Antibody Fv variants against the Bacteroidales type IV secretion protein Rhs

The target is the type IV secretion protein Rhs from Bacteroidales: MKRLLVAAILAMLSASLSQAQTITDSGYRTVGYISSDGTIQDSGYATIGHIRSDGTIQDRNYKTIGRLKSNGTVQDSGYRTAGHIRKDGTVLDSSYRTIGHVKEDGSVLDSSYRTIGHAKGIPLQWAALYFFFKL

The starting Fv, numbered sequentially along each chain, is: VH: QVQLQQSGPRLVRPSQTLSLTCAISGDSITSEFVLWSWIRQSPSRGLEWLGRTFYKDRWNNDYAVSVKSRITVNPDTSRNQFTLQLNSVTPEDTALYYCARKIDIAELEAFDYWGQGTLVTVSS VL: QSALTQPASVSGSPGQSITISCTGTSSGVLLGNIVSWYQQHPDKAPKVLLYDVSKRPSGVSSRFSGSKSGNTASLTISGLQAEDQADYHCSSKHRGNFWVFGGGTKLTVL

Every structure and effect described here is computed, and none has been confirmed by experiment.

The first candidate carries light-chain D52L in CDR-L2, and the predicted effect is weaker binding. Leucine replaces a charged hydrogen-bond acceptor with a hydrophobic side chain. Neither this candidate nor the start can be placed reliably on the target, so contacts cannot explain the result. The start remains the running best.

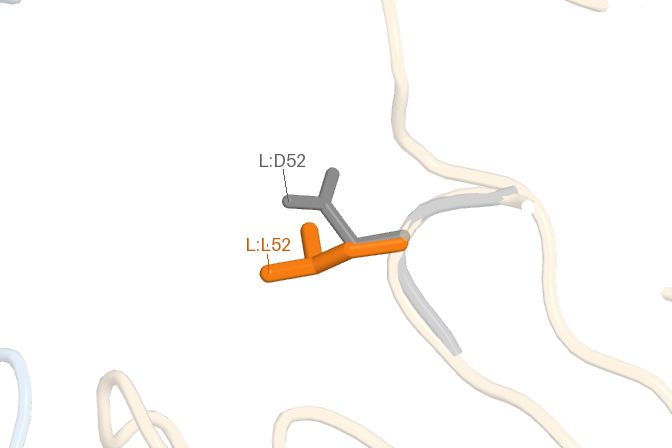
Light-chain D52L, with the old binder laid onto the new pose, the old side chain gray and the new one orange; target residues, blue in close-ups, are too distant to be drawn. Only one of the repeated predictions is pictured each time, with dashes for its possible hydrogen bonds; the description keeps to bonds found in a majority of the models.

The sequence containing heavy-chain R52W, in CDR-H2, is predicted to bind more loosely. A flexible, positive side chain becomes a bulky aromatic one, and the binding mode stays uncertain. R52 is kept.

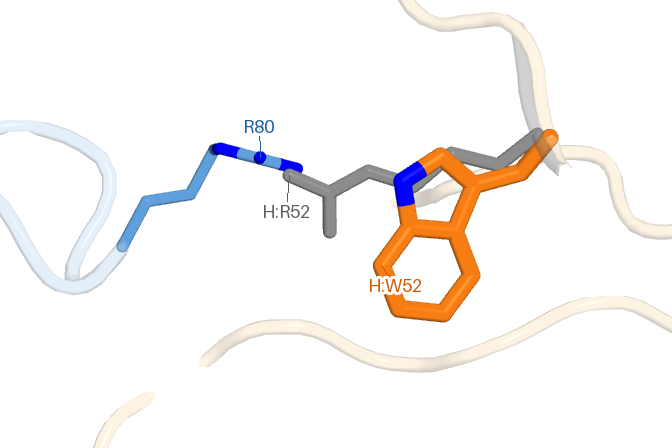
Heavy-chain R52W near target R80, with the old binder laid onto the new pose.

In the computational screen, light-chain N97S in CDR-L3 is predicted to weaken binding. Serine is still polar but shorter, and there is no dependable pose to show why that matters. The substitution is dropped.

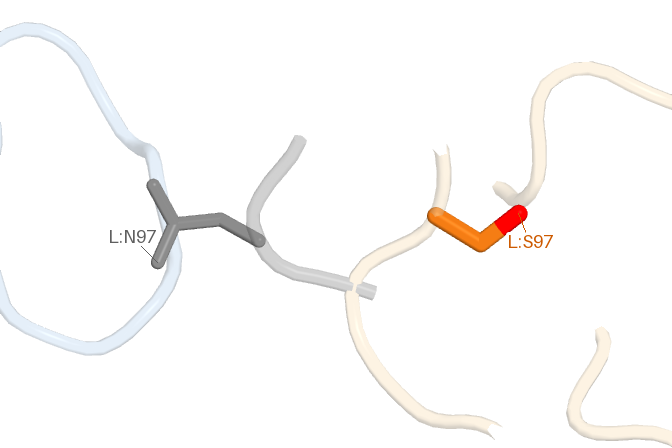
Light-chain N97S, overlaid in the same way, with no target residue near enough to draw.

Heavy-chain A106K, in CDR-H3, is expected to make binding weaker. It adds length and positive charge to the loop, while the Fv still lacks a well-defined position on the target. Alanine stays.

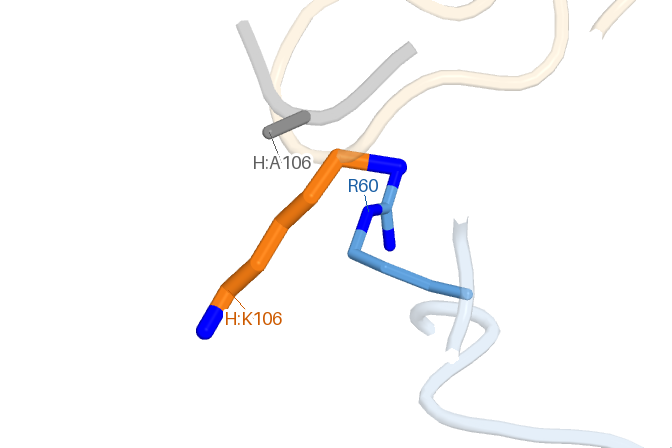
Heavy-chain A106K, overlaid on the new pose, with target R60.

The candidate with heavy-chain D104N, also in CDR-H3, is expected to hold the target more loosely. Asparagine keeps the shape of aspartate without its charge, which hints that the charge is useful, although the pose is too uncertain to identify a partner. D104 is retained.

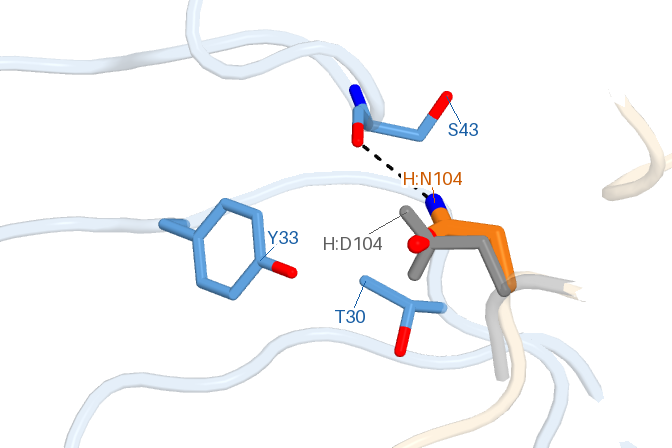
Heavy-chain D104N, overlaid on the new pose, with target T30, Y33 and S43.

Heavy-chain K56N in CDR-H2 is predicted to weaken binding. A long, positive side chain gives way to a short, neutral amide, with no trustworthy contacts before or after. Lysine stays.

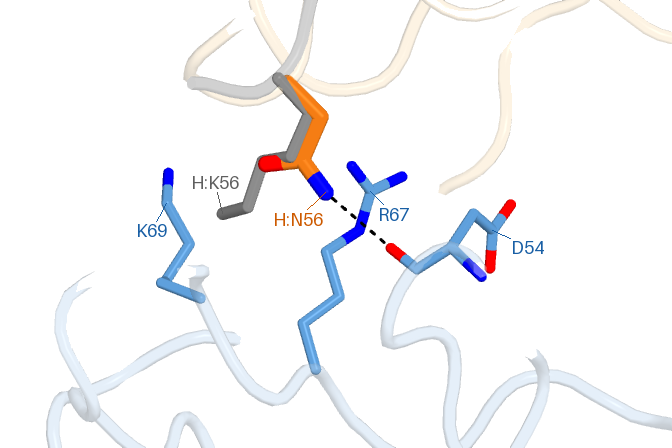
Heavy-chain K56N, overlaid on the new pose, with target D54, R67 and K69.

The modelled effect of light-chain R95S in CDR-L3 is that binding gets weaker. The loop loses a large, positive hydrogen-bond donor, but the placement remains unresolved and so does the cause. The running best is unchanged.

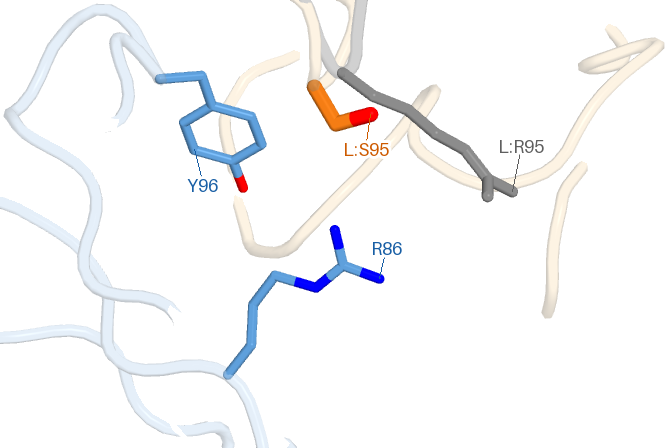
Light-chain R95S, overlaid on the new pose, with target R86 and Y96.

With heavy-chain A106W, the Fv is predicted to bind more loosely. Like lysine, tryptophan greatly enlarges this CDR-H3 side chain without producing a credible pose. The start is still the running best.

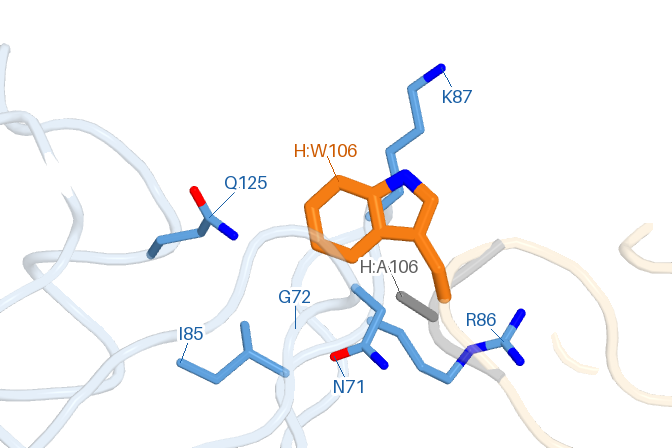
Heavy-chain A106W, overlaid on the new pose, with target residues including N71, R86 and K87.

Light-chain K93Y in CDR-L3 is predicted to strengthen binding greatly. The Fv now takes a well-defined pose, in which light-chain Y93 rests against T81 on a target strand. This face of the target is rich in basic residues, including the neighboring R80, so the gain plausibly comes from removing a repelled charge, adding a ring that packs well, or both. The candidate becomes the running best.

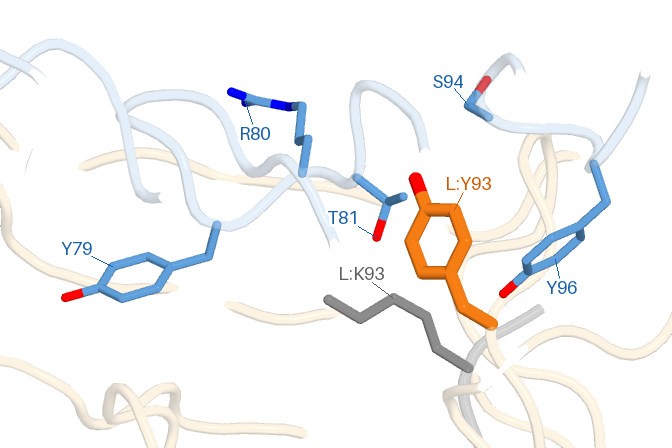
Light-chain K93Y with target Y79, R80, T81, S94 and Y96.

The sequence that adds heavy-chain F33Y, in CDR-H1, is expected to bind about as tightly as the running best. Either residue hydrogen-bonds to target Y79 through its own backbone, which may be why the extra hydroxyl brings nothing. Elsewhere, light-chain N33 loses its hydrogen bond to the backbone of target N71. F33 is kept.

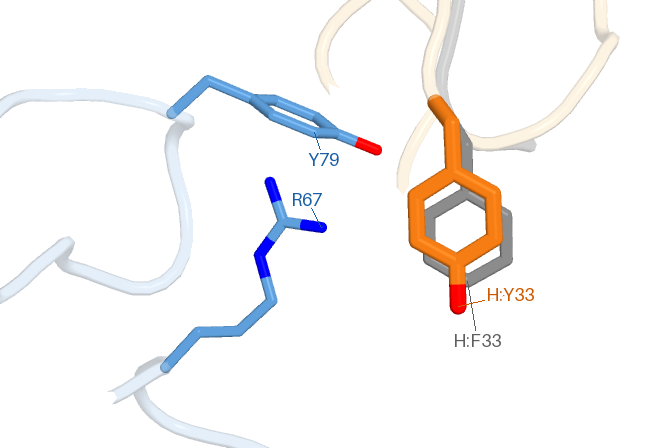
Heavy-chain F33Y with target R67 and Y79.

In the screen, heavy-chain I105L in CDR-H3 is predicted to leave binding about the same. Isoleucine only grazes target R67 and K69. With leucine, the binder backbone hydrogen-bonds to K69, and heavy-chain A106 gains a backbone-to-backbone bond with target S70. The contacts do not explain why these additions bring no clear benefit. I105 stays.

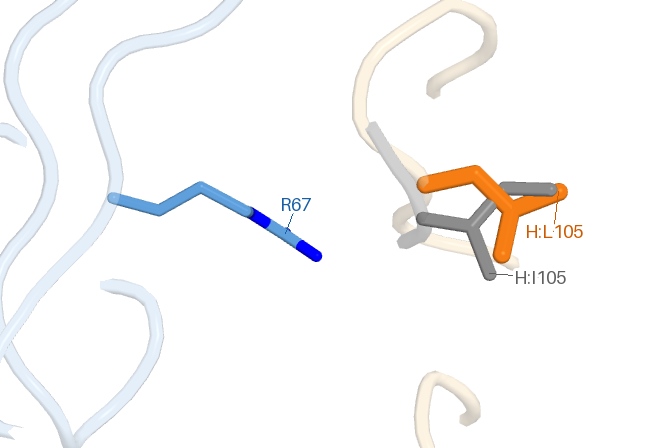
Heavy-chain I105L with target R67.

The predicted effect of heavy-chain A106D in CDR-H3 is that binding gets stronger. Alanine makes only glancing contact with target R67 and K69. Aspartate hydrogen-bonds to the side chain and backbone of target S70, while its own backbone bonds to K69. Heavy-chain E107 also settles against target S70 and N71, and light-chain N33 gives up its packing and hydrogen bond at N71 to lie against target H84.

A short carboxylate probably suits this spot because it can accept hydrogen bonds from the target loop amid positive charge. That fits the poorer predictions for lysine and tryptophan, though both were made on the starting design. A106D joins light-chain K93Y in the running best.

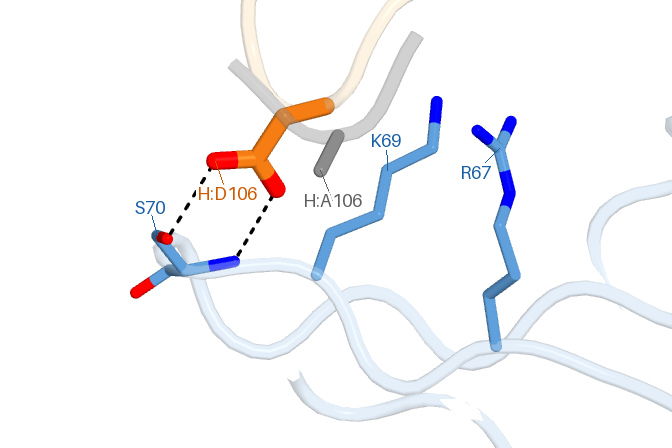
Heavy-chain A106D with target R67, K69 and S70.

The candidate containing heavy-chain L35I, in CDR-H1, is predicted to bind with much the same tightness. Leucine and isoleucine both pack against target Y79, suggesting that the ring accepts either branching pattern in a hydrophobic neighbor of this size. L35 is retained.

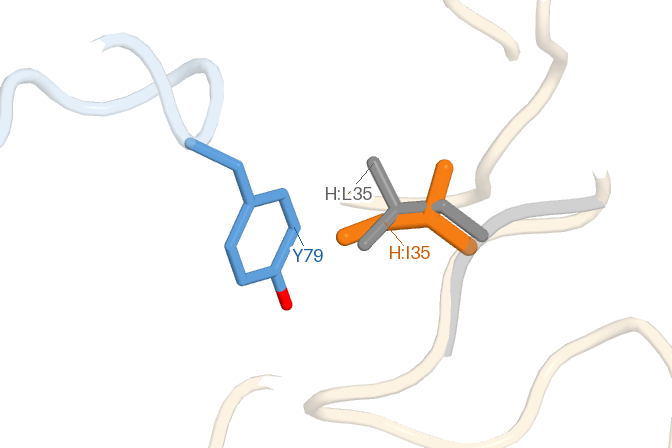
Heavy-chain L35I with target Y79.

Light-chain N33E in CDR-L1 is computed to strengthen binding. Asparagine lies against target H84 and Y96. Glutamate keeps those contacts, reaches target L92 and forms a salt bridge with target R86, while light-chain I34 gains packing against target N71. The longer side chain seems to offer more packing surface and to carry a negative charge within reach of the arginine. N33E is carried forward in the new running best.

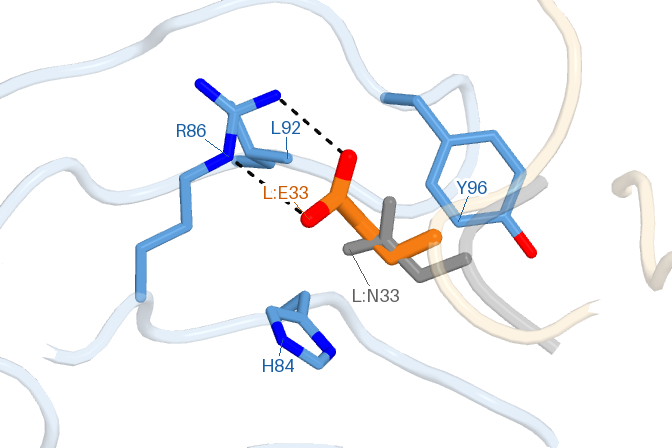
Light-chain N33E with target H84, R86, L92 and Y96.

Heavy-chain R52F in CDR-H2 is expected to make binding weaker. Arginine hydrogen-bonds to the backbone of target G78, despite sitting near the like charge of target R80, whereas phenylalanine makes no consistent contact with the target. The hydrogen bond appears to be worth more than relief from the repulsion. Tryptophan also fares worse here on the starting design, which fits a preference for a long, polar donor. R52 stays.

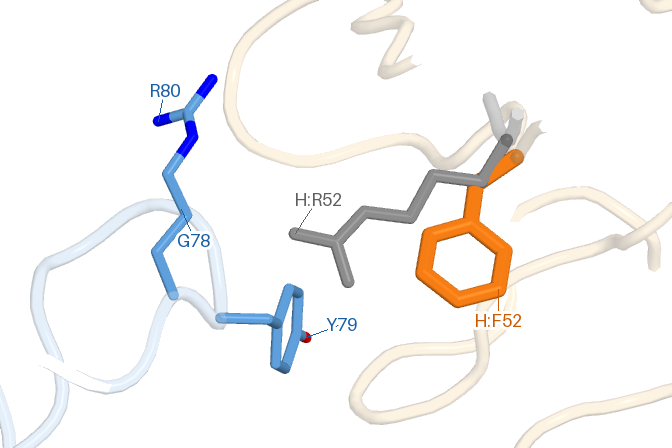
Heavy-chain R52F with target G78, Y79 and R80.

The sequence containing light-chain I34D, in CDR-L1, is predicted to bind far more loosely. Isoleucine packs against target N71 and H84, while aspartate only brushes N71. The change extends to the other chain, where heavy-chain D106 loses its hydrogen bonds to target K69 and S70. New contacts from heavy-chain F33 and R52 to target Y79, and from the light-chain E33 backbone to N71, do not compensate. A reasonable inference is that hydrophobic packing here helps seat the whole Fv, and that a charge with no partner cannot do that job. The substitution is dropped.

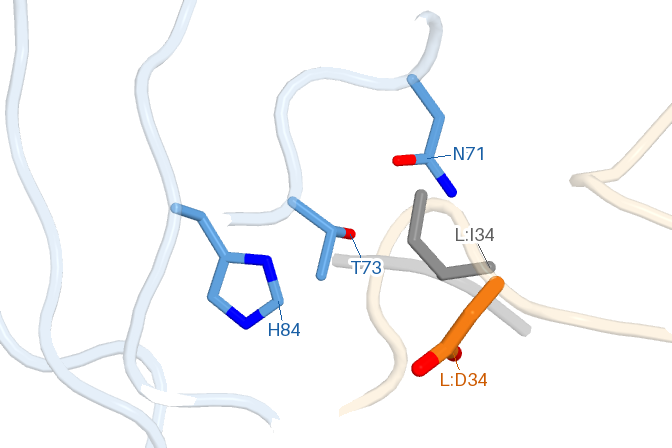
Light-chain I34D with target N71, T73 and H84.

The best design overall combines light-chain K93Y, heavy-chain A106D and light-chain N33E. It has a confidently modelled interface and is predicted to bind far more strongly than the start. Its sequence is: VH: QVQLQQSGPRLVRPSQTLSLTCAISGDSITSEFVLWSWIRQSPSRGLEWLGRTFYKDRWNNDYAVSVKSRITVNPDTSRNQFTLQLNSVTPEDTALYYCARKIDIDELEAFDYWGQGTLVTVSS VL: QSALTQPASVSGSPGQSITISCTGTSSGVLLGEIVSWYQQHPDKAPKVLLYDVSKRPSGVSSRFSGSKSGNTASLTISGLQAEDQADYHCSSYHRGNFWVFGGGTKLTVL

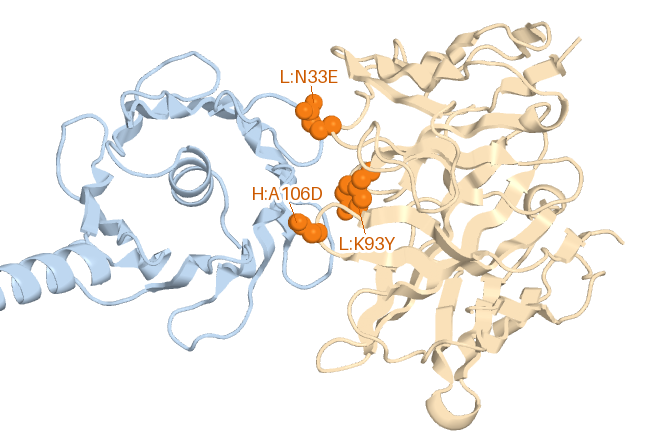
The whole final complex, with the target pale blue, the binder pale orange and the side chains that differ from the start as orange spheres.

Against this basic face, the predictions favor acidic side chains placed where they have specific partners. Light-chain E33 pairs with target R86, and heavy-chain D106 hydrogen-bonds to target S70. In the final model, heavy-chain D104 forms salt bridges with target R67 and K69. Heavy-chain E109 and D62 pair with target K69 and R80 respectively, although neither position has been varied.

They also favor aromatic and hydrophobic packing among those charges. Light-chain position 93 does far better with tyrosine than lysine, and in the final model Y93 lies against target R80 and T81 while its backbone bonds to target Y96. Light-chain I34 covers target N71 and H84, and either leucine or isoleucine at heavy-chain 35 serves against target Y79. Long, basic donors have a place where they reach the target backbone, as heavy-chain R52 does at G78 and heavy-chain K56 does at S77.

The changes the predictions disfavor include aromatics at heavy-chain 52, lysine or tryptophan at heavy-chain 106, neutralizing heavy-chain D104, and leucine in place of light-chain D52, which hydrogen-bonds to target N71 in the final model. Above all, they argue against trading the packing of light-chain I34 for aspartate, however positive the surrounding target surface looks.